User: The target is the cell division protein BolA from a Gammaproteobacteria bacterium: MEAEALKARLKSDLSAESVDVSLDGDRAAINVVAAVFEGLSRVKRQQMVYRYLNNEITSGAIHAVTISAKAPSER

The starting nanobody, numbered sequentially along its chain, is: QVQLQESGGGLVQAGGSLRLSCAASGSTSDIYQMGWYRQAPGKEREFVATIVGYVLTFYADSVKGRFTISRDNAKNTVYLQMNSLKPEDTAVYYCAVGLGDELSLRLEELYWGQGTQVTVSS

Predicted complex (target, then binder):
Amino acid sequence: MEAEALKARLKSDLSAESVDVSLDGDRAAINVVAAVFEGLSRVKRQQMVYRYLNNEITSGAIHAVTISAKAPSER
Amino acid sequence: QVQLQESGGGLVQAGGSLRLSCAASGSTSDIYQMGWYRQAPGKEREFVATIVGYVLTFYADSVKGRFTISRDNAKNTVYLQMNSLKPEDTAVYYCAVGLGDELSLRLEELYWGQGTQVTVSS
Repeated sequence: MEAEALKARLKSDLSAESVDVSLDGDRAAINVVAAVFEGLSRVKRQQMVYRYLNNEITSGAIHAVTISAKAPSER
Repeated sequence: QVQLQESGGGLVQAGGSLRLSCAASGSTSDIYQMGWYRQAPGKEREFVATIVGYVLTFYADSVKGRFTISRDNAKNTVYLQMNSLKPEDTAVYYCAVGLGDELSLRLEELYWGQGTQVTVSS
């Protein structure tokens, strides 16, 4: 998976104000700011992002993932 | 430090089922993921399944559709239901936890139980 493609998909699907995707070897760091996260638990927000990485995690292409998912009011 | 205790292993015929349990104790407040790995003799420890929170699951391709990981909402206990067992599933199964806010499948970033033997006979 390409970082720019994942970034574009997250931004579109979540109507995100900002998305940053960093792929460093087998480690991914994803930062998303989107209004849809307002009022949602940390785990629920992360679940909304993890679904885009399922194949890479199960195949072993990615061995570590960090997700920061914030509402705009939490910046 | 978190401590993990596996149970539920044993000897079973091919096609049979087992349910493994792993109870976490000690410093459990930061548990982010709980999962299972296995190691057959002469092989490296390999990923089986992990659960993030209580609902988000990931499985190795070799066990999809046969194994189910779950976690009790009120307890720091993770379960692995293993159905349609094959001799190739024979291994020591290790419970593993990751702390903090990172999902990791890297062996050196996880905390480990002592293992429970699963033996599947033909």

Model: The structures and the direction of each binding change are computational predictions, none confirmed by measurement.

User: The first round is Leu105Ser in the binder's CDR3. The leucine rests against target His63, and their backbones share a hydrogen bond. What does this do to the predicted interaction?

Model: Nothing notable; it holds, and the starting sequence remains the working design. Serine loses the side-chain contact but keeps the backbone bond, while binder Ser104 gains a hydrogen bond to the His63 backbone. The main chain seems to matter most here.

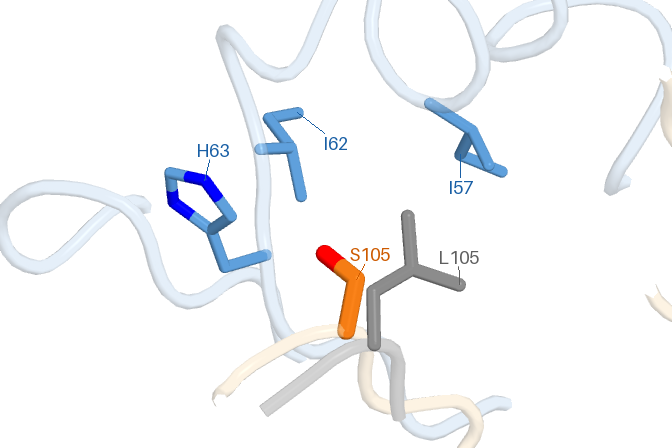
Leu105Ser near target Ile57, Ile62 and His63, with the old side chain gray, the new one orange and target residues blue. Only one of the repeated predictions is pictured each time, with dashes for its possible hydrogen bonds; only those that persist from model to model count as bonds in the text.

User: Binder Glu102, also in CDR3, forms a salt bridge with target Arg27 and touches Ala64. Is Glu102Ser predicted to help or harm binding?

Model: Neither, really, so Glu102 stays. Serine hydrogen-bonds to target Thr66, and binder Leu103 gains side-chain contact with target Val65. These gains may offset the lost salt bridge.

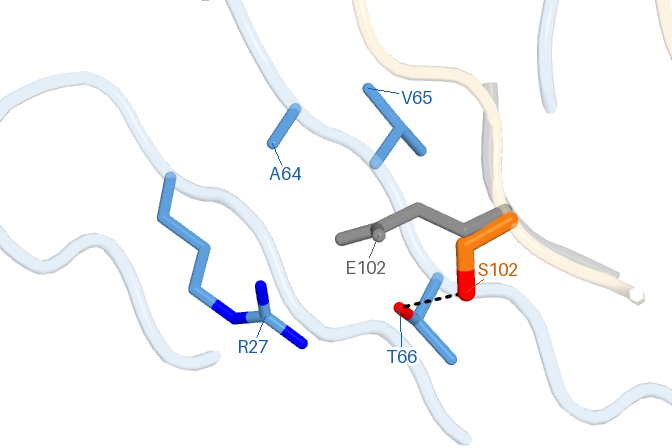
Glu102Ser with target Arg27, Ala64, Val65 and Thr66.

User: In CDR2, binder Gly53 has no steady contact with the target. How does Gly53Leu change modelled binding?

Model: It boosts binding and joins the working design. Leucine lies against Val43 and Gln46 on a target helix, probably burying surface that glycine, with no side chain, leaves uncovered.

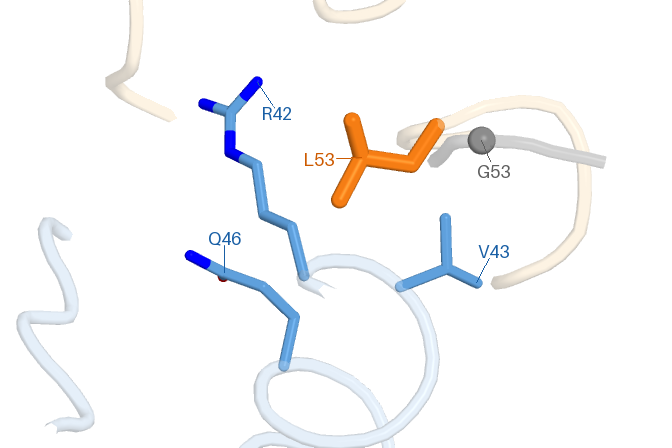
Gly53Leu with target Arg42, Val43 and Gln46.

User: In this design, binder Asp101 of CDR3 only grazes target Arg42, Val65 and Thr66. Does Asp101Glu send predicted binding up, down or leave it flat?

Model: Down, so Asp101 stays. The longer glutamate makes a salt bridge with Arg42, but binder Tyr32 loses its contact with that arginine and its hydrogen bonds to target Gln46 and Tyr50. The new charge pair apparently costs more nearby than it brings.

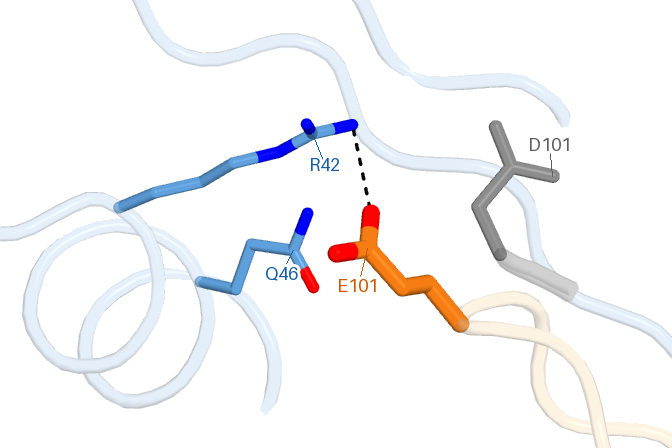
Asp101Glu with target Arg42 and Gln46.

User: That Tyr32 sits in CDR1, touching target Arg42 and hydrogen-bonding to Gln46 and Tyr50. What is the expected consequence of Tyr32Ile?

Model: Reduced binding, and the mutation is dropped. Isoleucine finds no steady contact, and the binder shifts on the target, losing the salt bridge between its Glu102 and target Arg27. The tyrosine's reach and hydroxyl probably help fix the pose.

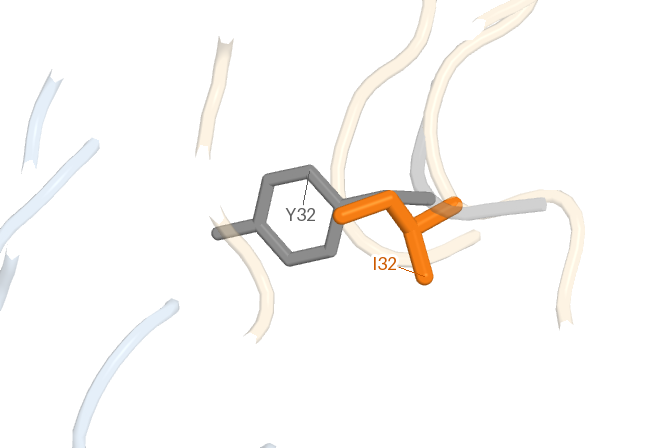
Tyr32Ile, with the old binder laid onto the new pose and no target residue close enough to draw.

User: Binder Arg106 in CDR3 forms a salt bridge with target Asp26 and lies near target Arg27. What does Arg106Tyr do to the modelled interaction?

Model: It tightens it, and Tyr106 is carried forward alongside Leu53. The tyrosine hydrogen-bonds to Asp26 and nestles against target Arg27, His63 and Ala64. It likely gains by keeping a polar link, covering more surface and removing the repulsion between neighbouring positive charges.

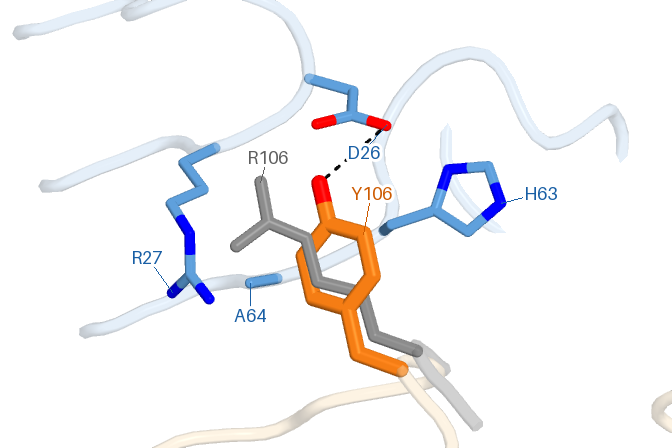
Arg106Tyr with target Asp26, Arg27, His63 and Ala64.

User: Binder Glu109, further along CDR3, has a salt bridge to target Arg27. Does Glu109Asp help or harm in the predictions?

Model: Neither, and the working design keeps Glu109. Aspartate makes the same salt bridge, which suggests that either acidic side chain is long enough.

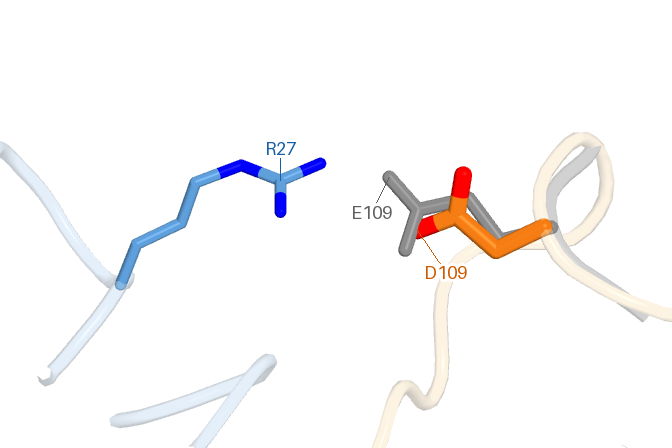
Glu109Asp with target Arg27.

User: Binder Tyr106 bonds to target Asp26 and covers Arg27, His63 and Ala64. How does Tyr106Leu change computed binding?

Model: It erodes binding, so tyrosine stays. Leucine only brushes Arg27 and His63 and cannot hydrogen-bond to Asp26. A hydrophobic side chain alone seems a poor substitute for a flat ring with a polar tip.

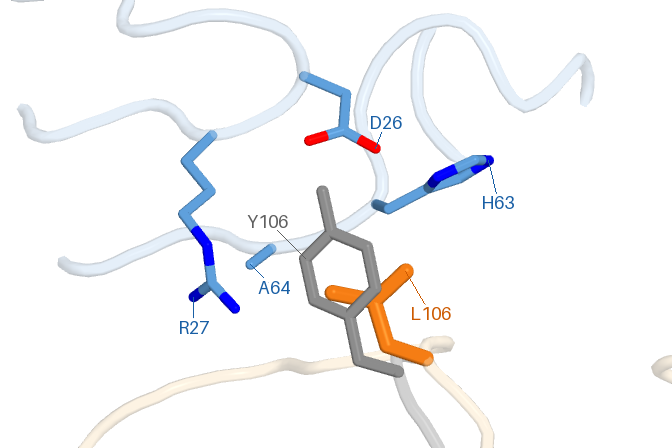
Tyr106Leu with target Asp26, Arg27, His63 and Ala64.

User: What about Tyr106Gly, which removes the binder side chain making those contacts: up, down or flat?

Model: Predicted binding goes far down, and glycine is not kept. Only a faint contact with target His63 remains, and binder Leu105 no longer rests against that histidine. Beyond emptying the site, glycine may make the loop more flexible.

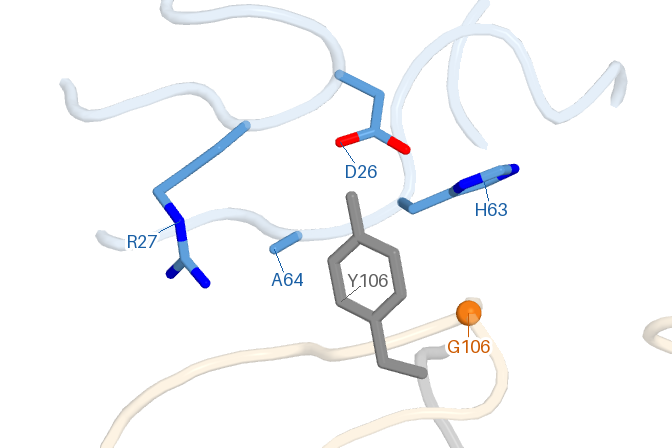
Tyr106Gly with target Asp26, Arg27, His63 and Ala64.

User: Binder Leu56 in CDR2 lies against target Gln47 and Tyr50. What is the predicted consequence of Leu56Ile?

Model: Enhanced binding, so Ile56 joins Leu53 and Tyr106 in the working design. Isoleucine keeps both contacts and also reaches target Gln46. It is the same size as leucine but branches nearer the backbone, a shape that presumably fits this helix face better.

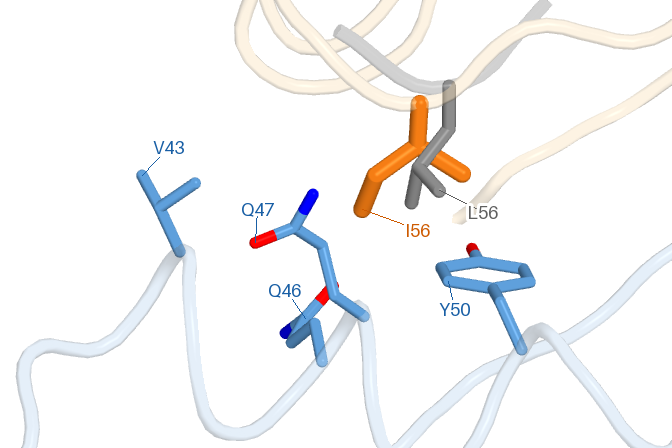
Leu56Ile with target Val43, Gln46, Gln47 and Tyr50.

User: With binder Ile56 now touching target Gln46, Gln47 and Tyr50, what does Ile56Phe do to the interaction?

Model: It is predicted to loosen it greatly, so Ile56 stays. Phenylalanine keeps Gln47 and Tyr50 but trades Gln46 for target Arg51, and binder Tyr32 loses its hydrogen bonds to Gln46 and Tyr50. The ring is probably too bulky to fit without disturbing its surroundings.

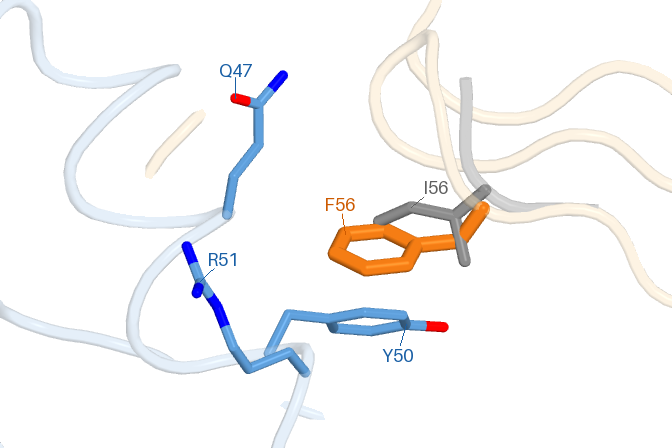
Ile56Phe with target Gln47, Tyr50 and Arg51, the old binder laid onto the new pose.

User: In the working design, binder Tyr32 leans on target Arg42 and Gln46 and hydrogen-bonds to Gln46 and Tyr50. Is Tyr32Ser expected to help or harm?

Model: It harms expected binding badly and is set aside. Serine has no steady target contact. It retains a hydroxyl, but apparently on too short a side chain to reach the tyrosine's partners.

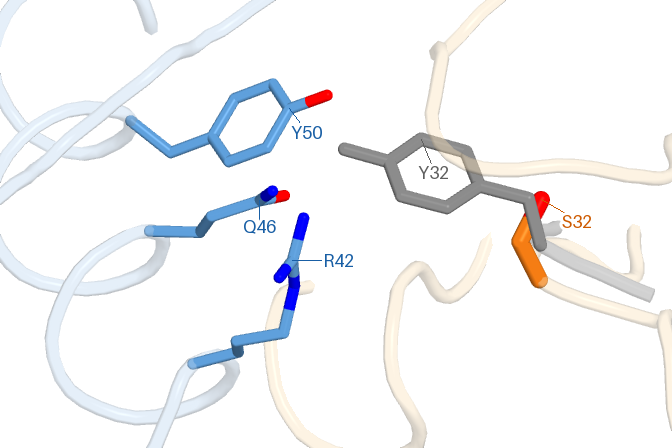
Tyr32Ser with target Arg42, Gln46 and Tyr50.

User: Binder Leu103 in CDR3 sits against target Tyr50 and Ile57, with a backbone hydrogen bond to the backbone of Val65. How does Leu103Arg change modelled binding?

Model: It erodes it severely, so Leu103 stays. The pose shifts, the backbone bond moves to target Ile67, and the arginine ends up near the like charge of target Arg42. Binder Tyr32 also loses its hydrogen bonds. The hydrophobic patch at Tyr50 and Ile57 likely cannot accommodate a charged group.

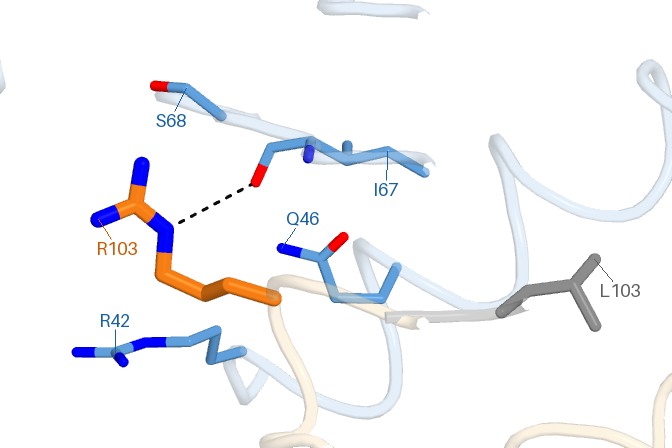
Leu103Arg with target Arg42, Gln46, Ile67 and Ser68, the old binder laid onto the new pose.

User: Tyr32Met replaces the binder tyrosine that contacts target Arg42, Gln46 and Tyr50 with a long, flexible side chain. Up, down or flat?

Model: Far down in the prediction, and Tyr32 is retained. Methionine merely skims target Val43, and binder Glu102 loses its salt bridge to target Arg27. Taken with isoleucine and serine, this suggests the position needs the ring and hydroxyl together.

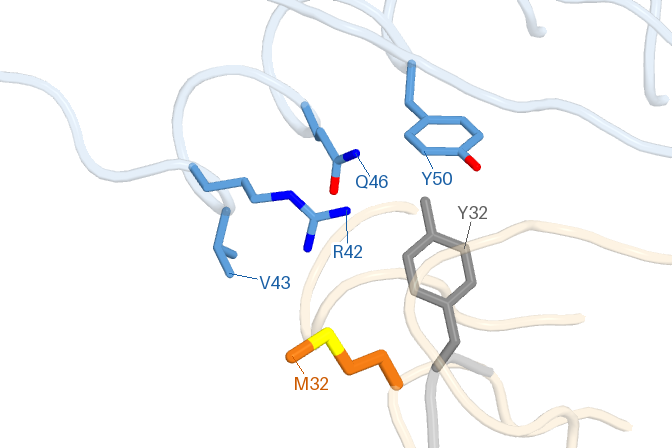
Tyr32Met with target Arg42, Val43, Gln46 and Tyr50.

User: Binder Leu53 now covers target Arg42, Val43 and Gln46. What is the computed consequence of Leu53Val?

Model: Reduced binding, so leucine stays. Valine keeps only the Gln46 contact. Being a carbon shorter, it probably cannot span this stretch of helix.

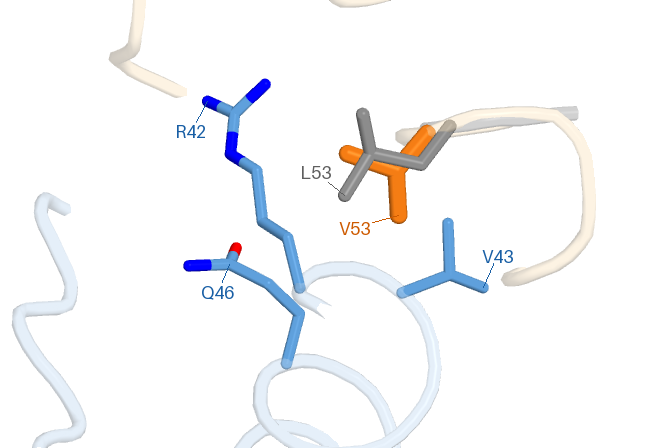
Leu53Val with target Arg42, Val43 and Gln46.

User: In the current working design, binder Asp101 has a salt bridge with target Arg42. What does Asp101Glu do to the predicted interaction in this setting?

Model: It loosens it, and Asp101 stays. Glutamate keeps the bridge, but binder Tyr32 again loses its hydrogen bonds to target Gln46 and Tyr50. Seeing the same loss in both backgrounds suggests that the extra length unsettles the tyrosine.

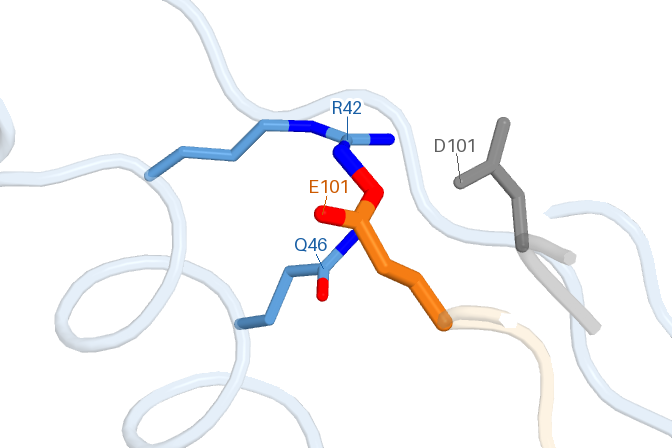
Asp101Glu with target Arg42 and Gln46.

User: Leu53Ala trims the binder side chain lying on target Arg42, Val43 and Gln46 to a methyl group. Does that help or harm?

Model: It harms predicted binding greatly, so Leu53 remains. Alanine makes only glancing contact with Val43 and Gln46. As with glycine and valine, there seems to be too little side chain to cover the helix.

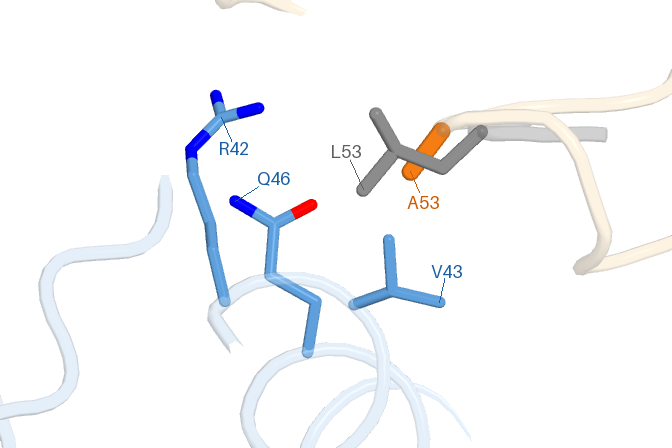
Leu53Ala with target Arg42, Val43 and Gln46.

User: Which design is best overall?

Model: The one carrying Gly53Leu, Leu56Ile and Arg106Tyr. It is predicted to bind far better than the start, with a confidently modelled interface. Its sequence is: QVQLQESGGGLVQAGGSLRLSCAASGSTSDIYQMGWYRQAPGKEREFVATIVLYVITFYADSVKGRFTISRDNAKNTVYLQMNSLKPEDTAVYYCAVGLGDELSLYLEELYWGQGTQVTVSS

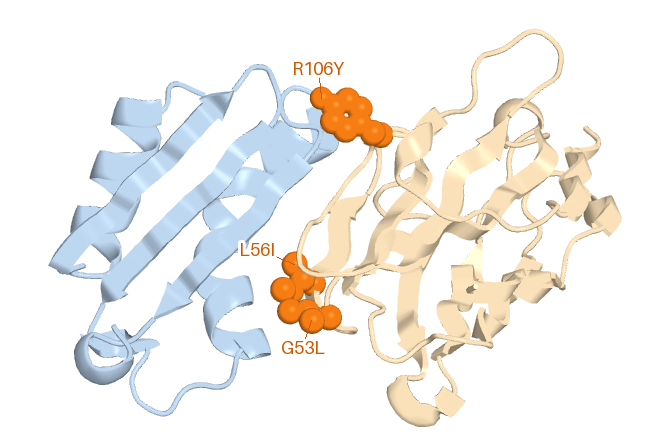
The final complex, with the target pale blue, the binder pale orange and side chains that differ from the start as orange spheres.

User: What does this target want from a binder?

Model: Along the target's helical face, the predictions favor a tyrosine at binder position 32 that hydrogen-bonds to target Gln46 and Tyr50, with well-fitted aliphatic side chains nearby. These are leucine at 53 over target Arg42, Val43 and Gln46, isoleucine at 56 against Gln46, Gln47 and Tyr50, and leucine at 103 against Tyr50 and Ile57. Binder Phe58 also covers Tyr50 and Ile57, though no mutation tests it.

At the target's strands and loops, they favor backbone hydrogen bonds from binder positions 103 and 105 to target Val65 and His63, and a tyrosine at 106 that reaches target Asp26 while covering Arg27, His63 and Ala64. The short aspartate at 101 suits target Arg42. Other binder positions are more forgiving: 109 takes either acid opposite target Arg27, and 102 and 105 each tolerate serine.

The predictions argue against shrinking binder position 53, giving up the tyrosines at 32 or 106, putting phenylalanine at 56 or arginine at 103, and lengthening the acid at 101. A new contact appears to be a poor trade when it costs binder Tyr32 its hydrogen bonds.